Fitting a minibinder to a Streptomyces aminopeptidase domain

The surface covered by this 76-residue minibinder is mostly helical, with tyrosines and small nonpolar side chains bordered by glutamates and arginines. It belongs to the peptidase M1 membrane alanine aminopeptidase domain-containing protein of Streptomyces capoamus. All structures and binding outcomes here are computed, not measured.

Target sequence: MVHELSHQWFGDSVTPRSWSDVWLNEGHATWYEELYAEETAHRPMEERMKAAYGASDRWREAGGPPARPKPPVPGQKISIFRPNIYDGAALALYALRQEIGRPAFERLERIWVQEHRDTTATTGDFVRLASAVAGRDLRGFLTAWLYGEKTPPMPGHPDWKPQPPPRTAPLTARR

Starting binder: MPEYSLPALILYFGLQGRLGIRVSKEELDAYARAGPAFTPAQIVELARELKASGMSEDEIKAEVRRRIREARRAAQ

This is the structural model for those sequences.
């Protein structure tokens, strides 16, 4: 049995069909919050994404890749905060924009919202649409970002490096 | 040309994506125009609290509309 907070954020309110598809909505929610902050408060998205890139291997190790999250541990409160599904998924969307360019990414996002607003959508649906919009097969690229145990190289930022995990207590013990 | 404004996209992914509250495009556009006193993030947070308190989708939307009317009235 997951805690009430986990029930509100992950189990009952997001997707009853598949835990592996939770990243779609949570990642997009995080993405648009970051974009809004950049547009209205001059908080650079690139700086925040660089920080997220540095943490991404740690998030994958602790909680799993964005589209293959580890299940909640019964009785633990750590399920309320899952950066692999939120920040890690937003980072994957940033990587996609870097890979296909802003015009194609904006077309993808417009079509995605228009065509899936009243339906249950899957990771496969998103990958198929992204490939169609980009005019090339993105399955390998997106599989690496969404399911990979290690963070892929960031397009356009070869100098970005994952940071090593902390030497001390696990991430959840520090919250 | 753009089908959804940036505030409307925040509202869509916050209300429908995260909270499971179905919203029409007309509702999203109306909520996006609530004004600076009632931002998209504040609307999503209100909806989250109301849902956690046990309100139905229709009750949540009615409260959001009421708060938007109050914000507009205060701003003249």
């Amino acid at each position: 049995m997951v805690h009430e907070l986990s029930h509100q954020w992950f189990g009952d309110s997001v997707t009853p069909r598949s835990w592996s598809d939770v990243w779609l909505n949570e990642g997009h929610a995080t993405w648009y919050e970051e974009l809004y902050a950049e547009e209205t408060a001059h908080r650079p998205m690139e700086e925040r994404m660089k920080a997220a890139y540095g943490a991404s291997d740690r998030w994958r190790e602790a909680g799993g890749p964005p589209a293959r999250p580890k299940p909640p541990v019964p009785g633990q409160k750590i399920s309320i905060f899952r950066p692999n599904i939120y920040d890690g998924a937003a980072l994957a969307l940033y990587a996609l924009r870097q890979e296909i360019g802003r015009p194609a990414f904006e077309r993808l996002e417009r079509i995605w919202v228009q065509e899936h607003r009243d339906t249950t959508a899957t990771t496969g649906d998103f990958v198929r649409l992204a490939s169609a919009v980009a005019g090339r097969d993105l399955r390998g690229f997106l599989t690496a970002w969404l399911y990979g145990e290690k963070t892929p190289p960031m397009p356009g930022h070869p100098d970005w490096k994952p940071q090593p995990p902390p030497r001390t207590a696990p991430l959840t013990a520090r919250r | 040309m753009p089908e959804y404004s940036l505030p409307a996209l925040i509202l869509y992914f916050g209300l429908q994506g995260r909270l499971g509250i179905r919203v029409s495009k007309e509702e999203l556009d109306a909520y996006a125009r609530a004004g600076p006193a009632f931002t998209p993030a504040q609307i999503v947070e209100l909806a989250r609290e109301l849902k956690a308190s046990g309100m139905s989708e229709d009750e949540i939307k009615a409260e959001v509309r009421r708060r938007i009317r109050e914000a507009r009235r205060a701003a003249q």

The binder's first helix lays Leu6, Leu9, Ile10 and Phe13 around target Tyr32, while binder Arg18 forms salt bridges with target Glu26 and Glu33. Each design is made from, and compared with, the best design so far. Substitutions are always in the binder.

1. Does histidine in place of Pro40 raise, lower or preserve binding? It sharply lowers predicted binding. Pro40, in the third helix, only grazes target Tyr36, yet with histidine the binder cannot be placed reliably. So light a contact does not explain the loss, and proline stays.

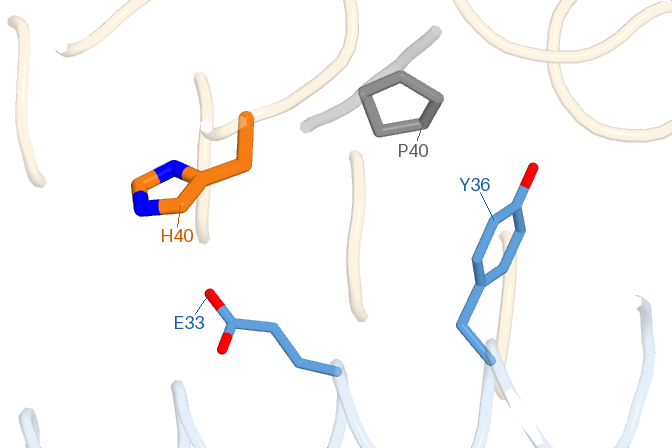
Histidine (orange) in place of Pro40 (gray), laid onto the earlier pose beside target Glu33 and Tyr36 (blue). Each close-up shows one of several predicted models, with close polar atoms joined by dashes; the discussion ignores those that don't recur across predictions.

2. What is the expected effect of tryptophan in place of Phe13, with proline in place of Gly20? Binding is expected to diminish greatly. Phe13 nestles among target His28, Ala29, Tyr32 and Val113, while loop residue Gly20 brushes target Ser13. The variant has no dependable pose. The larger ring may not fit, or proline may strain the loop.

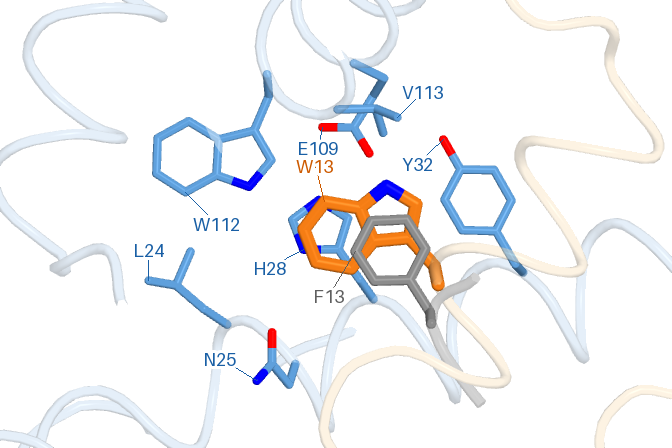
Tryptophan in place of Phe13, near target His28, Tyr32 and Val113.

3. What does alanine in place of Leu6 do to the strength of the complex? It severely weakens the modelled complex. Leu6, early in the first helix, rests against target Tyr32, Leu35 and Glu39. Alanine gives no convincing placement, probably because a methyl group cannot span that patch.

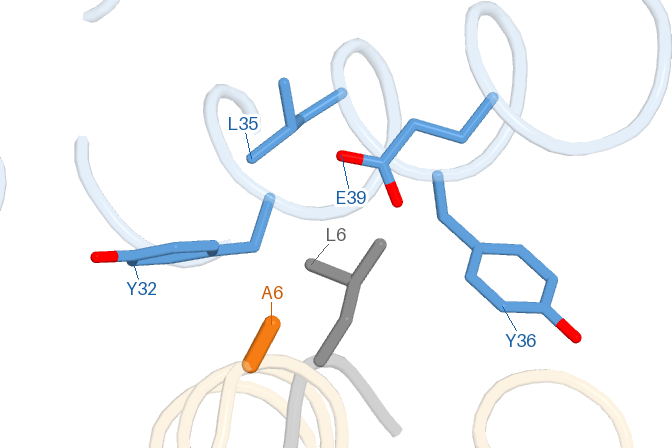
Alanine in place of Leu6, near target Tyr32, Leu35 and Glu39.

4. Could leucine in place of Arg48 boost binding? No, predicted binding stays about level. Arg48, in the third helix, leans on target Trp9, whereas leucine finds no lasting partner. That contact appears dispensable, and the starting binder remains the best design so far.

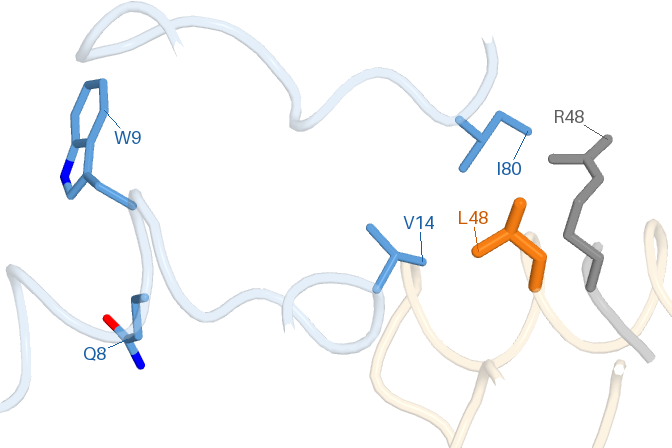
Leucine in place of Arg48, near target Gln8, Trp9 and Val14.

5. Is lysine in place of Leu9 a help, a hindrance or neither? Neither, in the prediction. Leu9 touches target Tyr32 and Val113, and lysine keeps only Tyr32, presumably through its hydrocarbon stem. The binder shifts: its Tyr12 gains a hydrogen bond to the backbone of target Arg117, and its Leu6 leaves target Glu39. These changes may cancel, and leucine is retained.

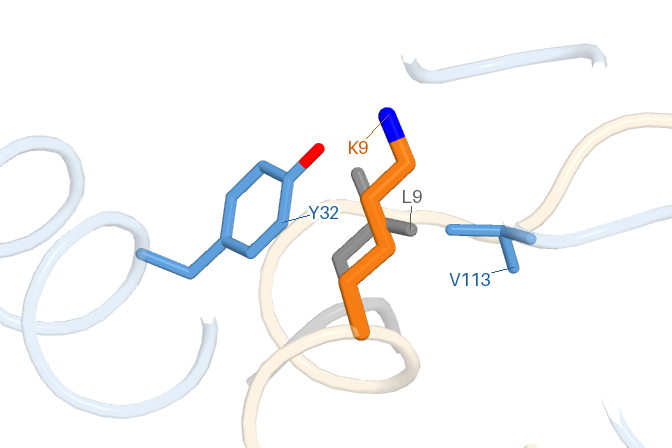
Lysine in place of Leu9, near target Tyr32 and Val113.

6. Is methionine in place of Gly14 any cause for worry? No, it is predicted to enhance binding. Glycine makes no stable contact from this first-helix position, while methionine reaches target Ala29 and Glu33, apparently filling unused space. Binder Tyr12 and Arg18 also gain hydrogen bonds to the backbones of target Arg117 and Glu26, respectively. This becomes the best design so far.

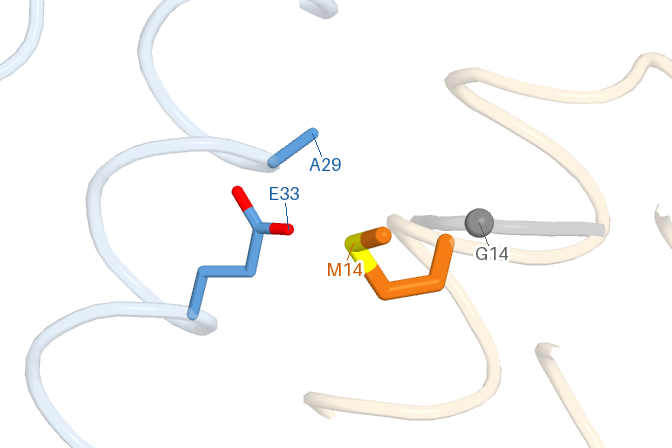
Methionine in place of Gly14, near target Ala29 and Glu33.

7. Does glutamate in place of Gln16 raise, lower or preserve binding? It lowers computed binding. Gln16, late in the first helix, hydrogen-bonds to the backbone of target Arg117. Glutamate instead forms a salt bridge with Arg117 and a backbone hydrogen bond to target Ser13, but sits near negatively charged target Asp118. Binder Tyr12 and Arg18 lose their new hydrogen bonds, and Arg18 another to target Thr30. Repulsion and lost bonds may outweigh the gains.

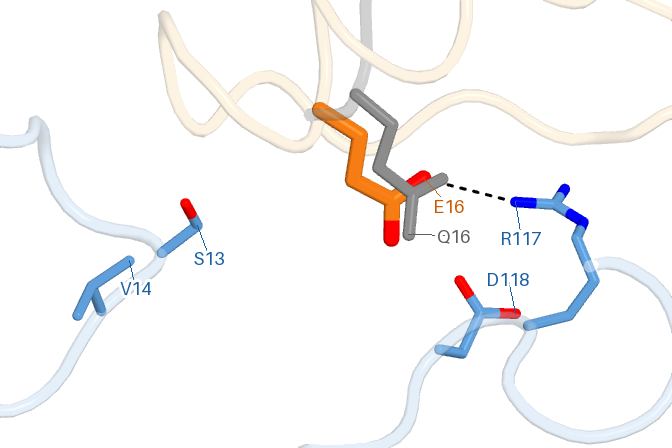
Glutamate in place of Gln16, near target Ser13, Arg117 and Asp118.

8. What effect is expected from arginine in place of Gln16, with alanine in place of Leu19? Binding is expected to diminish. Arginine keeps the bond to target Arg117's backbone, and neither side chain at position 19 holds the target. Binder Leu9 and Phe13 gain packing, but binder Tyr4 and Tyr12 lose hydrogen bonds to target Arg117, as does binder Arg18 to target Glu26. Either substitution could be responsible.

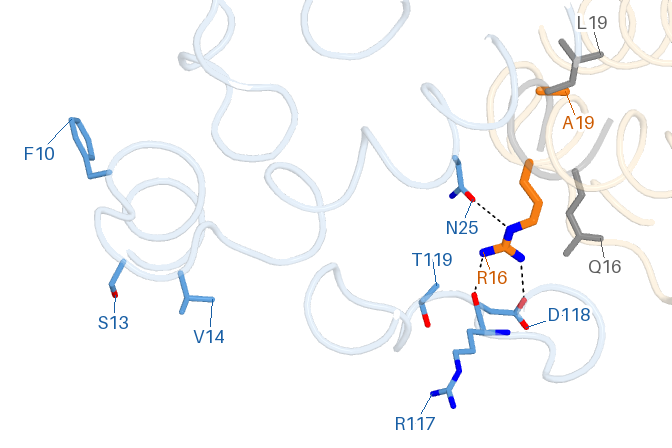
Arginine in place of Gln16 and alanine in place of Leu19, near target Ser13, Arg117 and Asp118.

9. What do threonine in place of Gln16 and methionine in place of Gly17 do to the complex? They are predicted to weaken it. Methionine settles against target Asn25, which glycine only skims, but the shorter threonine loses the bond to target Arg117. Binder Tyr12 and Arg18 again lose their bonds to the target backbone. The added packing seems not to compensate.

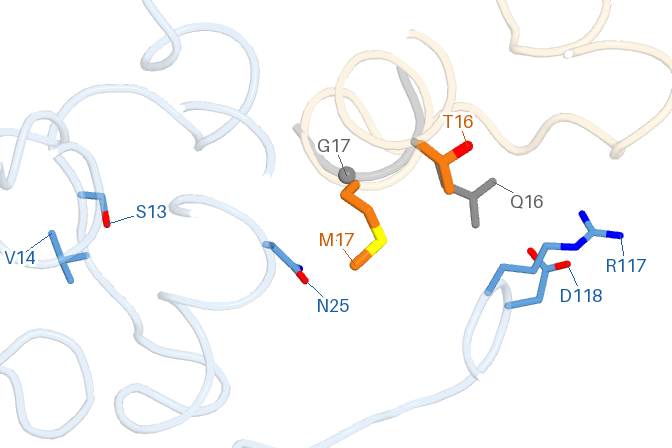
Threonine in place of Gln16 and methionine in place of Gly17, near target Asn25 and Arg117.

10. Could proline in place of Phe13 boost binding? No, predicted binding falls steeply, leaving no trustworthy pose. Proline removes the aromatic ring that meets target His28, Tyr32 and Val113. Lacking a backbone amide hydrogen, it may also disrupt the first helix.

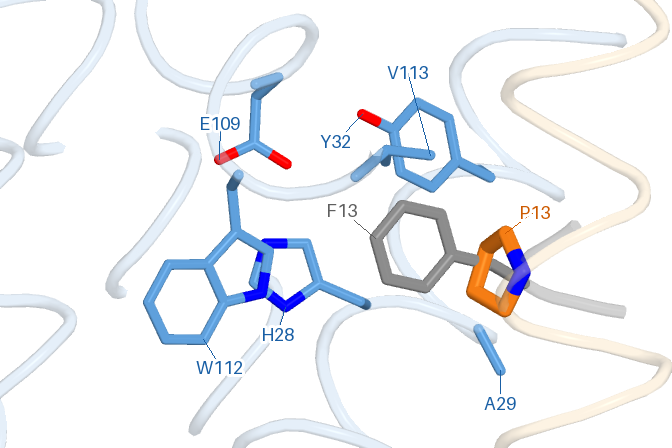
Proline in place of Phe13, near target His28, Tyr32 and Val113.

11. Are valine in place of Ile21 and lysine in place of Arg22 a help, a hindrance or neither? A hindrance to modelled binding. Neither original loop residue consistently touches the target, nor does valine. Lysine meets target Asp118, while binder Arg18 loses its salt bridge to target Glu33, suggesting an indirect effect through the loop.

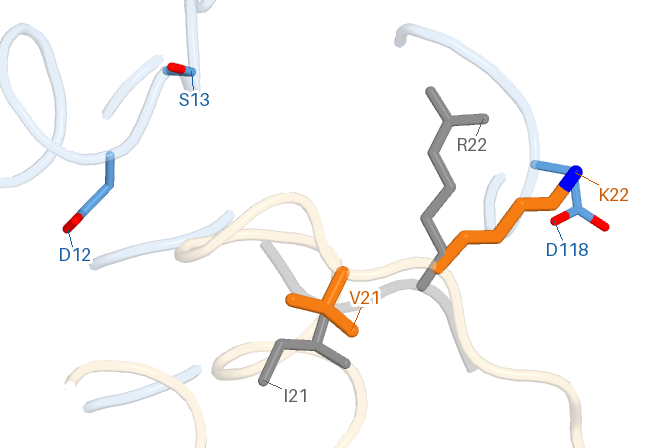
Valine in place of Ile21 and lysine in place of Arg22, near target Asp12, Ser13 and Asp118.

12. Are valine in place of Ile10 and leucine in place of Phe13 any cause for worry? Yes, binding is predicted to worsen greatly, and the binder's placement becomes uncertain. Ile10 lies against target Tyr32 and Tyr36, with Phe13 a helical turn away. Shrinking both probably hollows out the interface, though their effects cannot be separated.

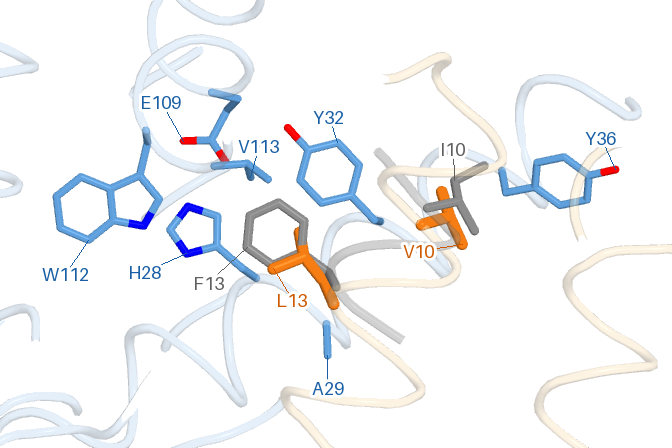
Valine in place of Ile10 and leucine in place of Phe13, near target His28, Tyr32 and Tyr36.

13. Do methionine in place of Leu9 and leucine in place of Ile10 raise, lower or preserve binding? They raise predicted binding. Methionine keeps target Tyr32 and Val113 and adds Glu109 and Arg110. Leucine keeps target Tyr32 and Tyr36 and adds Glu33. The pose shifts, bringing binder Leu6 onto target Tyr36, while binder Glu3 leaves target Arg110 and binder Tyr12 loses its bond to target Arg117. Broader packing plausibly explains the gain, and the pair joins Met14 in the best design so far.

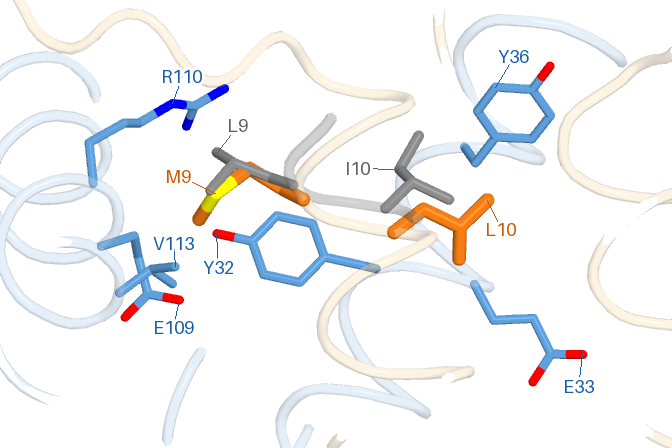
Methionine in place of Leu9 and leucine in place of Ile10, near target Tyr32, Tyr36, Arg110 and Val113.

14. What is the expected effect of glutamate in place of Pro2, with isoleucine in place of Phe13? Binding is expected to drop sharply, with no reliable pose. Pro2, in the N-terminal loop, touches target Gln114, while Phe13 now meets target His28, Ala29, Tyr32, Trp112 and Val113. Branched isoleucine probably substitutes poorly for a flat ring, although glutamate may contribute.

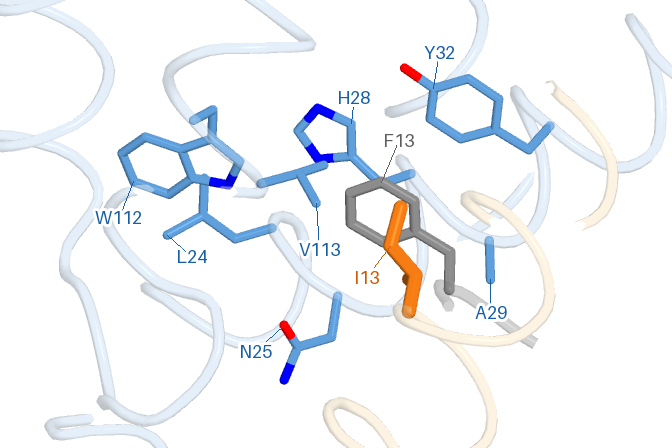
Isoleucine in place of Phe13, near target His28, Tyr32 and Trp112.

15. What does aspartate in place of Glu3 do to the strength of the complex? It strengthens the modelled complex and is kept. Neither acid has a persistent target contact here, but binder Met1 now rests on target Arg110, and binder Pro2 on target Ile111. The shorter side chain may let the N-terminal loop settle closer.

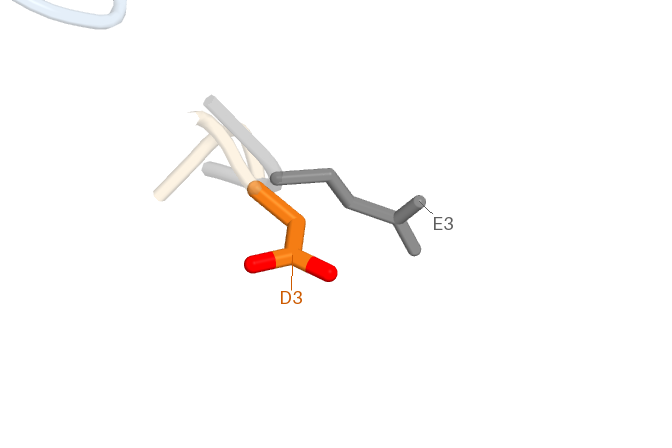
Aspartate in place of Glu3, with no target residue near enough to draw.

The best design overall is design 15, which carries Asp3, Met9, Leu10 and Met14. It has a confidently modelled interface and is predicted to bind far better than the starting binder.

Final binder: MPDYSLPAMLLYFMLQGRLGIRVSKEELDAYARAGPAFTPAQIVELARELKASGMSEDEIKAEVRRRIREARRAAQ

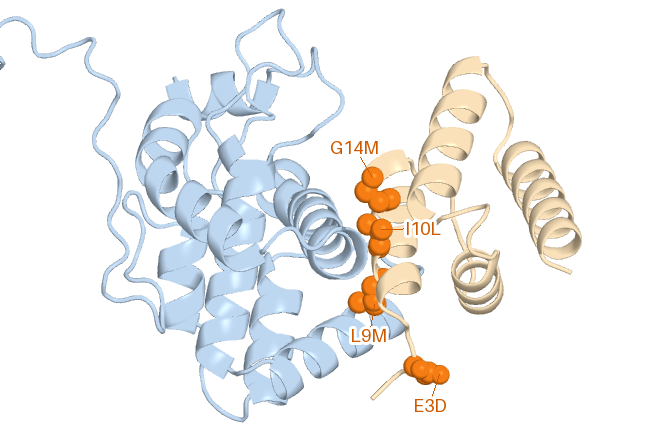
The final complex, with the target pale blue, the binder pale orange and the substituted side chains as orange spheres.

The predictions favor a broad nonpolar helix face around target Tyr32: leucine at binder position 6, methionine and leucine together at 9 and 10, phenylalanine at 13, and methionine at 14 reaching target Ala29 and Glu33. At the edges, they favor neutral Gln16 bonding to the backbone of target Arg117, and the short Asp3 in a loop that lies along target Arg110 to Gln114. Binder Tyr4 and Tyr12 also contact target Val113 and Arg117, and binder Arg18 pairs with target Glu26, though none is tested by substitution.

The predictions argue against trimming binder Leu6 to alanine, putting histidine at 40, or placing an acid at 16 beside target Asp118. Every design that replaces binder Gln16 fares worse, and every one that replaces Phe13 fares far worse, although most also carry a second substitution.